Minibinder variants against a bacterial FHA domain-containing protein

The target is a bacterial FHA domain-containing protein: MSTAAVMSSGFPGPDRRRHRVYVTRNTEYHFRDGFCVAVRDRRTGDFLRGHLALRRRIHGGLKFYLNGAIVPNPGDPQPGEALYFAYEGRDLVTSPLERVDRPEKVLVESYPPLS

The starting minibinder is: LTLSDVKVTKKISEDGKEIYKARLPLLKTGNELVAFFRSDAIKLSDSSEVFPVTAVEIDKNGKLVPLPDYKEPKEVKSYKEALEYILETYNKLQ

Predicted complex (target, then binder):
Amino acid sequence: MSTAAVMSSGFPGPDRRRHRVYVTRNTEYHFRDGFCVAVRDRRTGDFLRGHLALRRRIHGGLKFYLNGAIVPNPGDPQPGEALYFAYEGRDLVTSPLERVDRPEKVLVESYPPLS
Amino acid sequence: LTLSDVKVTKKISEDGKEIYKARLPLLKTGNELVAFFRSDAIKLSDSSEVFPVTAVEIDKNGKLVPLPDYKEPKEVKSYKEALEYILETYNKLQ
């Protein structure tokens, strides 16, 4: 047993990467360990129930060019790219990503339960 | 394979963009070849119309994987030629 007993809570490191918020024009997509655990409407601040992204991973970004091209980014989406969620006939393409945030602990504790 | 074997889904993004997603299973690996393009042609300055088509591979875990030779979108002249490009790309990967 290493000094892992001191890893129980509060330490920076891998656990700080567990939560991310992908912010698009109207929507926040809240992630834990690469899966969407909450979706919030930016205008109202309300968490949306039953949203298509819930329980899904991001499969990449889509960049839309002025010449009409749609170029997939297989990596982590970058600002200006739409988020792409692929699942059995119900793909979701968002508005362009504005930024990726690390949520405060209190916000994470307020996430509604997945139902 | 023929053009009718290409599975095409039309999607509308949250900001109203119309997108075709074309898919073909890659039998050798079990992955999918996937192409994205607009549902409408783009008019060029010389009045010709093009469909810019971009292809990638999706692995068994749903991860997008760039094709080995892919660099830029392929400009074709019609929806039919977009599907032919996807079939041509599929045949090169087999």
């Amino acid at each position: 047993m290493s000094t892992a007993a001191v890893m129980s809570s509060g330490f920076p490191g891998p656990d700080r990467r567990r939560h991310r918020v992908y912010v698009t024009r109207n929507t926040e997509y809240h992630f834990r360990d690469g899966f969407c655990v909450a979706v919030r409407d930016r205008r109202t601040g309300d968490f949306l129930r039953g949203h298509l992204a819930l329980r899904r991973r991001i499969h990449g970004g889509l960049k839309f060019y002025l010449n009409g091209a749609i170029v997939p980014n297989p990596g982590d989406p970058q600002p200006g790219e739409a988020l792409y969620f692929a699942y059995e006939g119900r793909d979701l393409v968002t508005s362009p990503l504005e930024r990726v945030d690390r949520p405060e602990k209190v916000l994470v504790e307020s996430y509604p339960p997945l139902s | 394979l023929t053009l009718s074997d290409v599975k095409v889904t039309k999607k509308i993004s949250e900001d109203g963009k119309e997108i075709y997603k074309a898919r073909l299973p890659l039998l050798k690996t079990g992955n999918e070849l996937v192409a994205f393009f607009r549902s409408d042609a783009i008019k060029l300055s010389d009045s010709s119309e093009v469909f810019p088509v971009t292809a990638v591979e999706i692995d068994k875990n749903g991860k997008l994987v760039p094709l080995p030779d892919y660099k830029e979108p392929k400009e074709v002249k019609s929806y039919k030629e977009a599907l032919e490009y996807i079939l041509e790309t599929y045949n090169k990967l087999q």

All structures and binding outcomes here are computed, not measured.

The first step is E14V. Binder E14 sits in a loop, where it hydrogen bonds to target Y29, pairs backbone to backbone with target V93 and rests on target T94. The variant is predicted to bind far less tightly than the start, which remains the working design. No reliable pose emerges for it, so its contacts cannot be read. Probably a short, branched valine cannot replace the glutamate's polar reach.

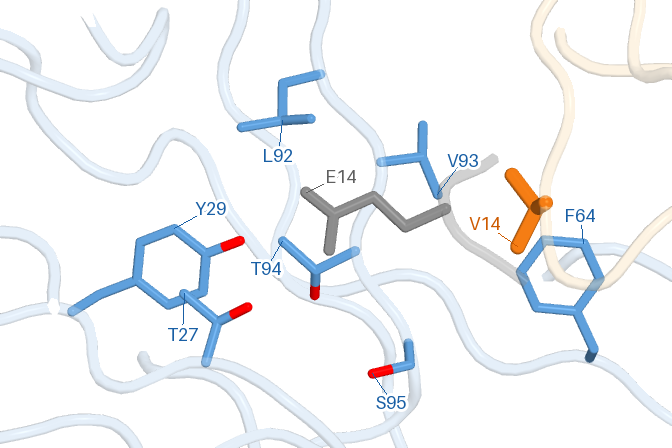
E14V laid onto the earlier pose, with the old side chain gray, the new one orange and target residues, including Y29, V93 and T94, blue. In every panel, a dashed line is a polar contact in that particular model; the text follows the consensus of the predictions, so the two can differ.

K11I changes a lysine on binder strand 1 that lies against target D91. Predicted binding improves, and the mutation joins the working design. Isoleucine keeps that contact and adds target V93, so the gain plausibly comes from nonpolar packing by a residue well suited to a strand.

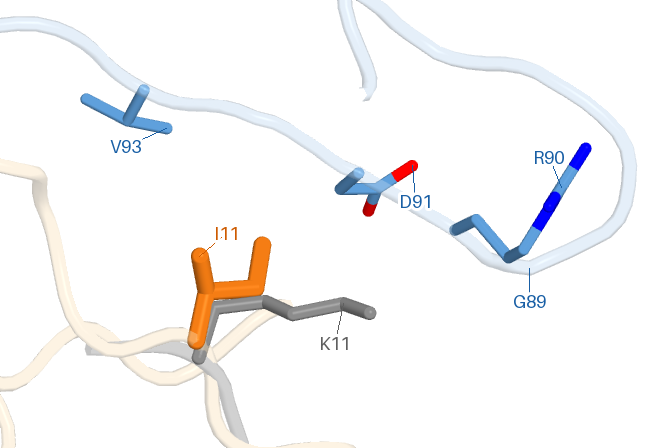
K11I with target G89, R90, D91 and V93.

R38A shortens a binder loop arginine that only grazes target I70. Predicted affinity is neither gained nor lost, and R38 stays. The alanine lightly touches target G68 and I70, while binder I42 picks up target N67 and G68. The long, charged side chain seems to contribute little.

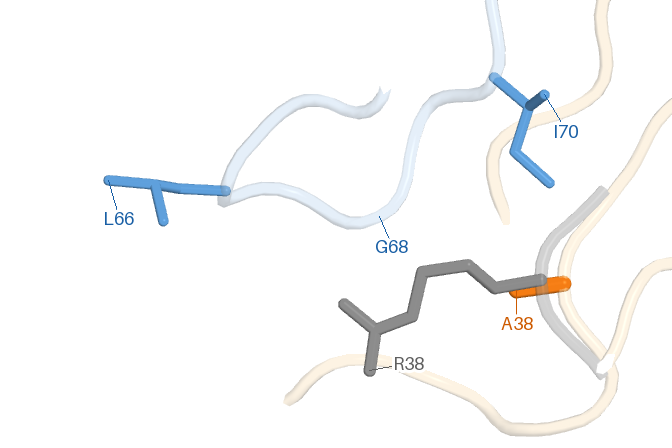
R38A with target L66, G68 and I70.

G62A adds a methyl group on binder strand 6, where glycine has no lasting target contact. The modelled interaction is preserved, and the working design keeps glycine. Alanine reaches target H59, but the contact is apparently too small to matter.

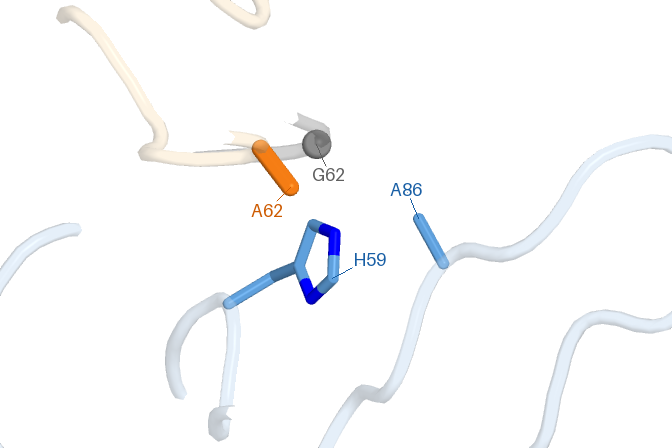
G62A with target H59 and A86.

On the same strand, L64V trims a leucine that rests on target P74. This variant is expected to bind about as tightly as the working design and is not adopted. Valine still meets the proline, suggesting that either aliphatic side chain can cover the ring.

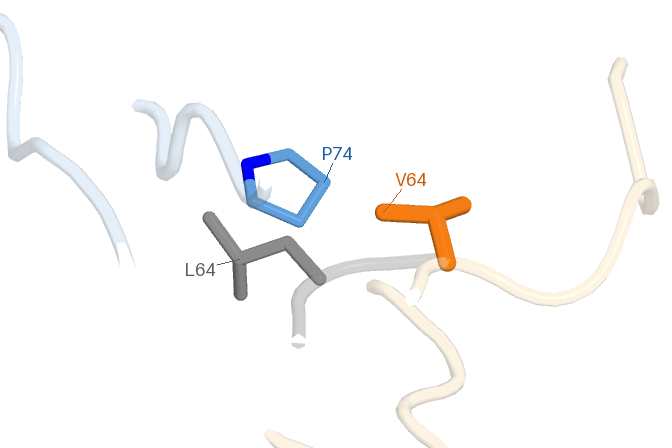
L64V with target P74, the old binder laid onto the new pose.

I58V alters a residue on binder strand 5 that makes no consistent contact with the target. Computed binding holds, and I58 stays. Valine makes none either, so the missing methyl group probably goes unnoticed at the interface.

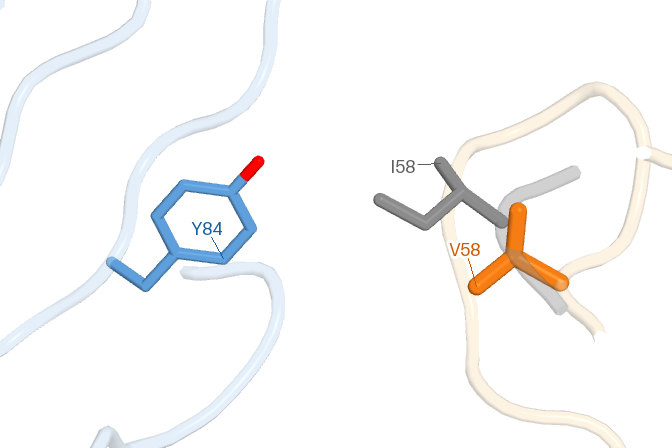
I58V with target Y84.

T54A/P73Y changes a threonine on binder strand 5 that leans on target V71, together with a loop proline that has no stable contact in the working design. As a result, predicted affinity is gained, and both mutations are carried forward. A54 still touches target V71, while Y73 hydrogen bonds to target N67 and lies on target A69 and V71. Neighbouring binder E72 also gains a hydrogen bond to target Y65 and contact with V71. The newly engaged loop is a likely explanation, since tyrosine offers both a packing surface and a hydroxyl, but this step cannot separate the two mutations.

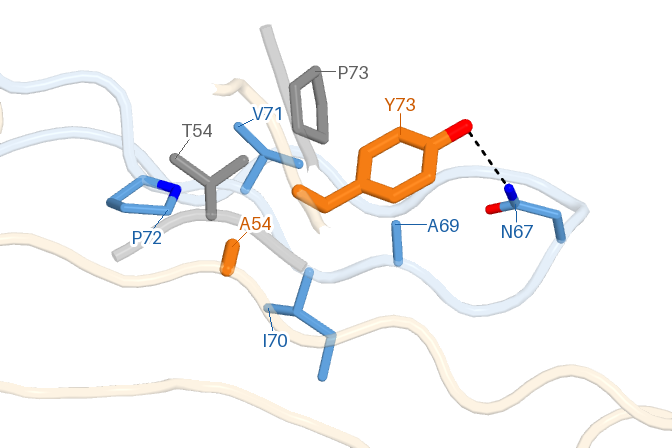
T54A/P73Y with target N67, A69, I70, V71 and P72.

E72L replaces that loop glutamate, which hydrogen bonds to target Y65 and sits against both it and target V71. The modelled interaction is weakened, so E72 is retained. Leucine finds no lasting contact, which suggests that the polar bond holds this side chain in place and hydrophobicity alone cannot.

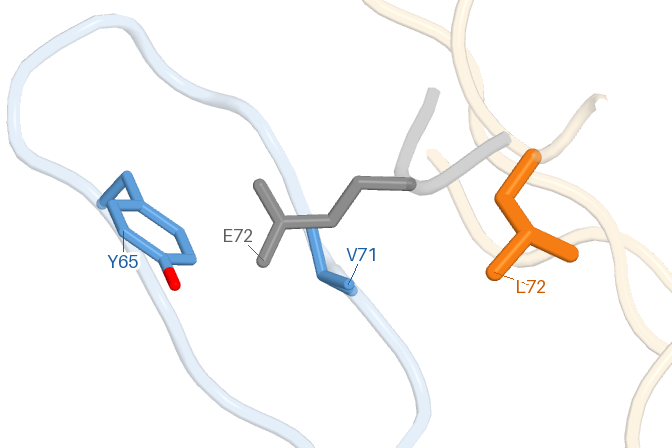
E72L with target Y65 and V71.

S13W/K63T changes a serine on binder strand 1 that contacts target V93 and a lysine on strand 6 that brushes target H59. The variant is predicted to bind far less tightly and is set aside. W13 touches target F64 and V93, and T63 has no stable contact. Meanwhile binder K17 loses target F64 and binder E14 loses target L92. The bulky indole may displace its neighbours, although K63T could share the blame.

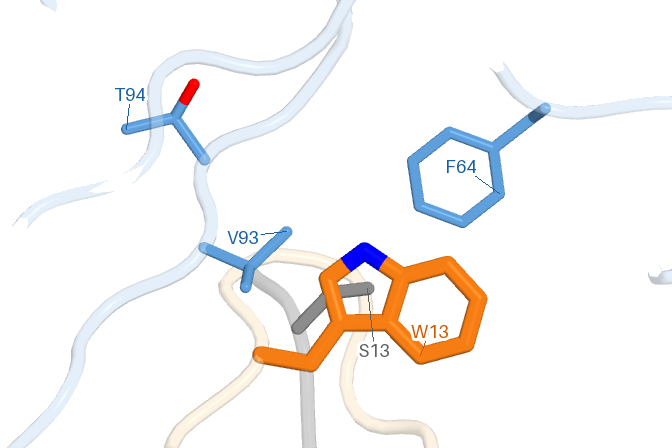
S13W with target F64, V93 and T94.

A54P puts proline into binder strand 5, where alanine touches target V71. Predicted binding worsens sharply, and A54 stays. Proline keeps that contact, but binder E72 loses target Y65 and V71, and binder P52 loses target G68, even as binder R38 gains target F64. Unlike threonine or alanine, proline lacks a backbone NH and constrains the chain, so it probably disturbs how this strand lies along the target.

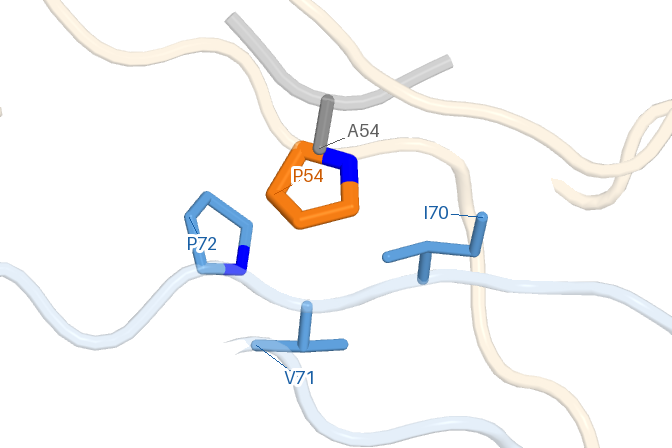
A54P with target I70, V71 and P72.

F37Y adds a hydroxyl to a phenylalanine on binder strand 3 that just reaches target I70. Predicted affinity is lost, and the working design keeps F37. Tyrosine makes the same glancing contact, so the contacts do not explain the loss.

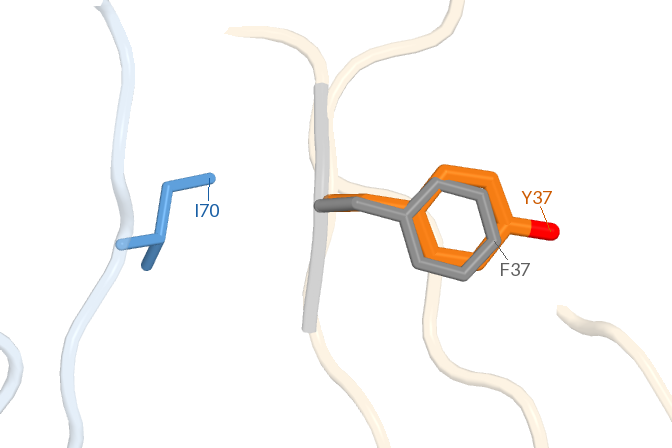
F37Y with target I70.

I42T/G62L changes an isoleucine on binder strand 4 that covers target G68 and the strand 6 glycine, which now skims target H59. In this variant the computed interaction is weakened, and neither mutation is kept. T42 loses its contact, while binder L62 meets target H59. Binder E14 gains hydrogen bonds to target T27 and the S95 backbone but leaves target L92, and binder K17 leaves target F64. Alanine was tolerated at binder position 62, so the cost may come from leucine's greater bulk, the lost isoleucine packing, or both.

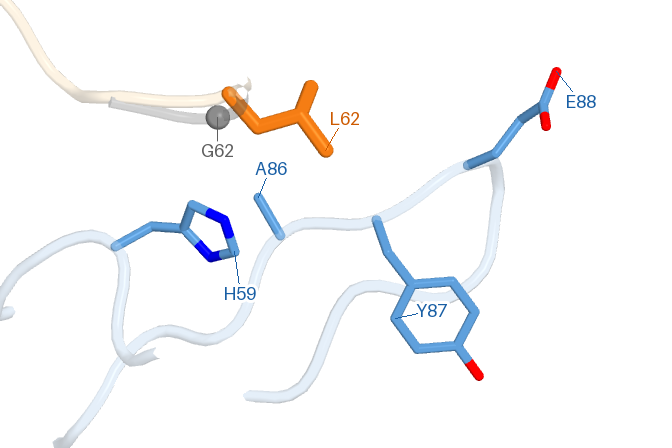
G62L with target H59, A86, Y87 and E88.

K21M removes the charge from a lysine on binder strand 2 that hydrogen bonds to target Y84 and forms a salt bridge with target D91. The variant is predicted to bind about as tightly as the working design, which keeps K21. Methionine rests against target D91, and binder R23 takes over the salt bridge, which may offset the loss.

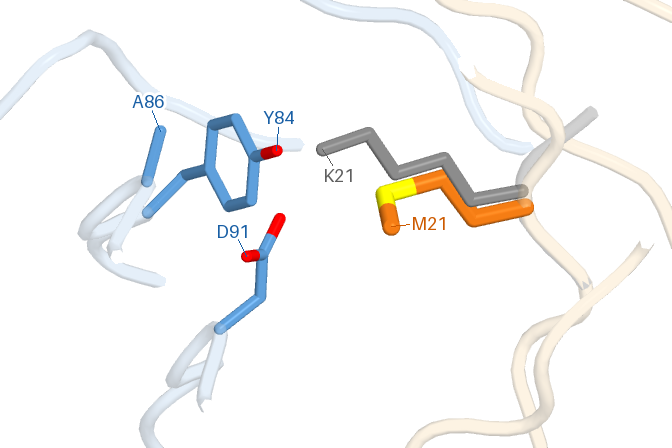
K21M with target Y84, A86 and D91.

Y70F/Y73N changes two binder loop tyrosines. Y70 grazes target V71, while Y73 hydrogen bonds to target N67 and covers target A69 and V71. Modelled binding worsens greatly, and both tyrosines stay. Neither replacement holds a target contact, and binder E72 lets go of target Y65 and V71. Losing the Y73 ring may release the loop, which was also disengaged with proline there, though Y70F may contribute.

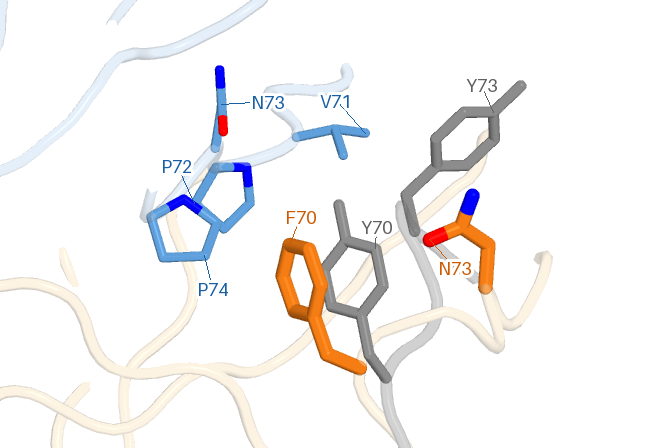
Y70F/Y73N with target V71, P72, N73 and P74, the old binder laid onto the new pose.

A55L enlarges an alanine on binder strand 5 that has no lasting target contact. Predicted affinity is gained, and L55 enters the working design. Leucine does not engage the target either, so the contacts offer no explanation. It might steady the strand between binder A54 and V56, both interface residues.

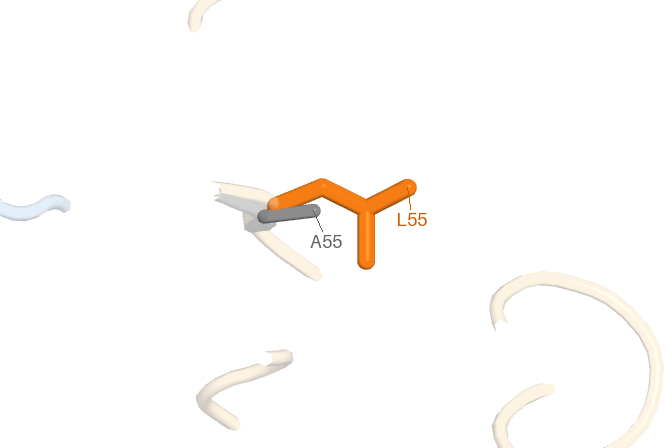
A55L, with no target residue near enough to draw.

E18Y replaces a glutamate on binder strand 2 that lightly touches target I70. The predicted interaction is weakened, and E18 is kept. Tyrosine makes no stable contact. Binder I11 gains target L92 and binder E14 bonds to target T24, but binder D15, K17 and R38 lose target S95, F64 and G68, respectively. The effect looks indirect, perhaps a shift in how the binder sits.

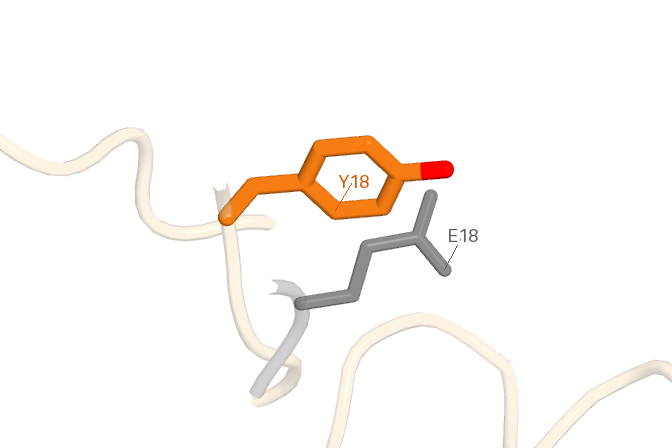
E18Y, with no target residue near enough to draw.

The best design overall carries K11I/T54A/A55L/P73Y. It has a confidently modelled interface and is predicted to bind far better than the start: LTLSDVKVTKIISEDGKEIYKARLPLLKTGNELVAFFRSDAIKLSDSSEVFPVALVEIDKNGKLVPLPDYKEYKEVKSYKEALEYILETYNKLQ

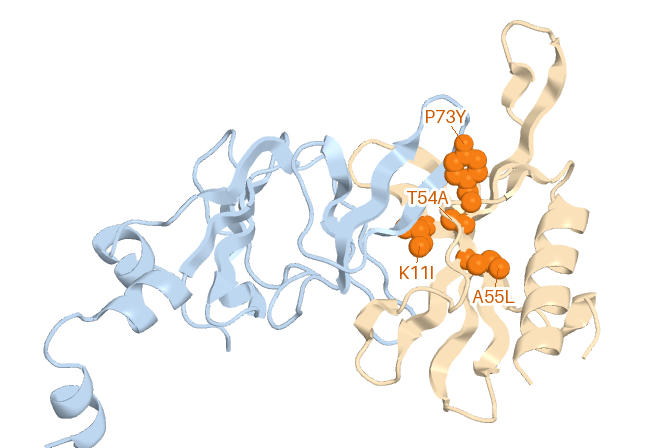
The final complex, with the target pale blue, the binder pale orange and side chains that differ from the start as orange spheres.

The predictions favor a binder that engages two stretches of this target. Along target D91 to S95, they favor a branched hydrophobic residue at binder position 11 and glutamate at 14, which in the final model pairs with the target V93 backbone and hydrogen bonds to target T27 and S95. Target D91 takes a salt bridge from a basic residue, apparently either binder K21 or R23.

Along target F64 to P74, the favored surface is largely nonpolar. Binder I19 and F36 cover target I70, though neither was varied, and binder I42, P52, A54, V56 and L64 extend the packing. Beside them, binder E72 and Y73 supply hydrogen bonds to target Y65 and N67. Leucine is preferred to alanine at binder position 55, despite making no steady contact.

Smaller side chains are tolerated at binder positions 38, 58 and 64, as is alanine at 62. The predictions argue against aliphatic replacements for binder E14 or E72, proline at 54, and tyrosine at 18 or 37. They also disfavor S13W/K63T, I42T/G62L and Y70F/Y73N, so a small residue at 13, a hydrophobic one at 42 and tyrosine at 73 are the safer choices, although that evidence comes only from paired mutations.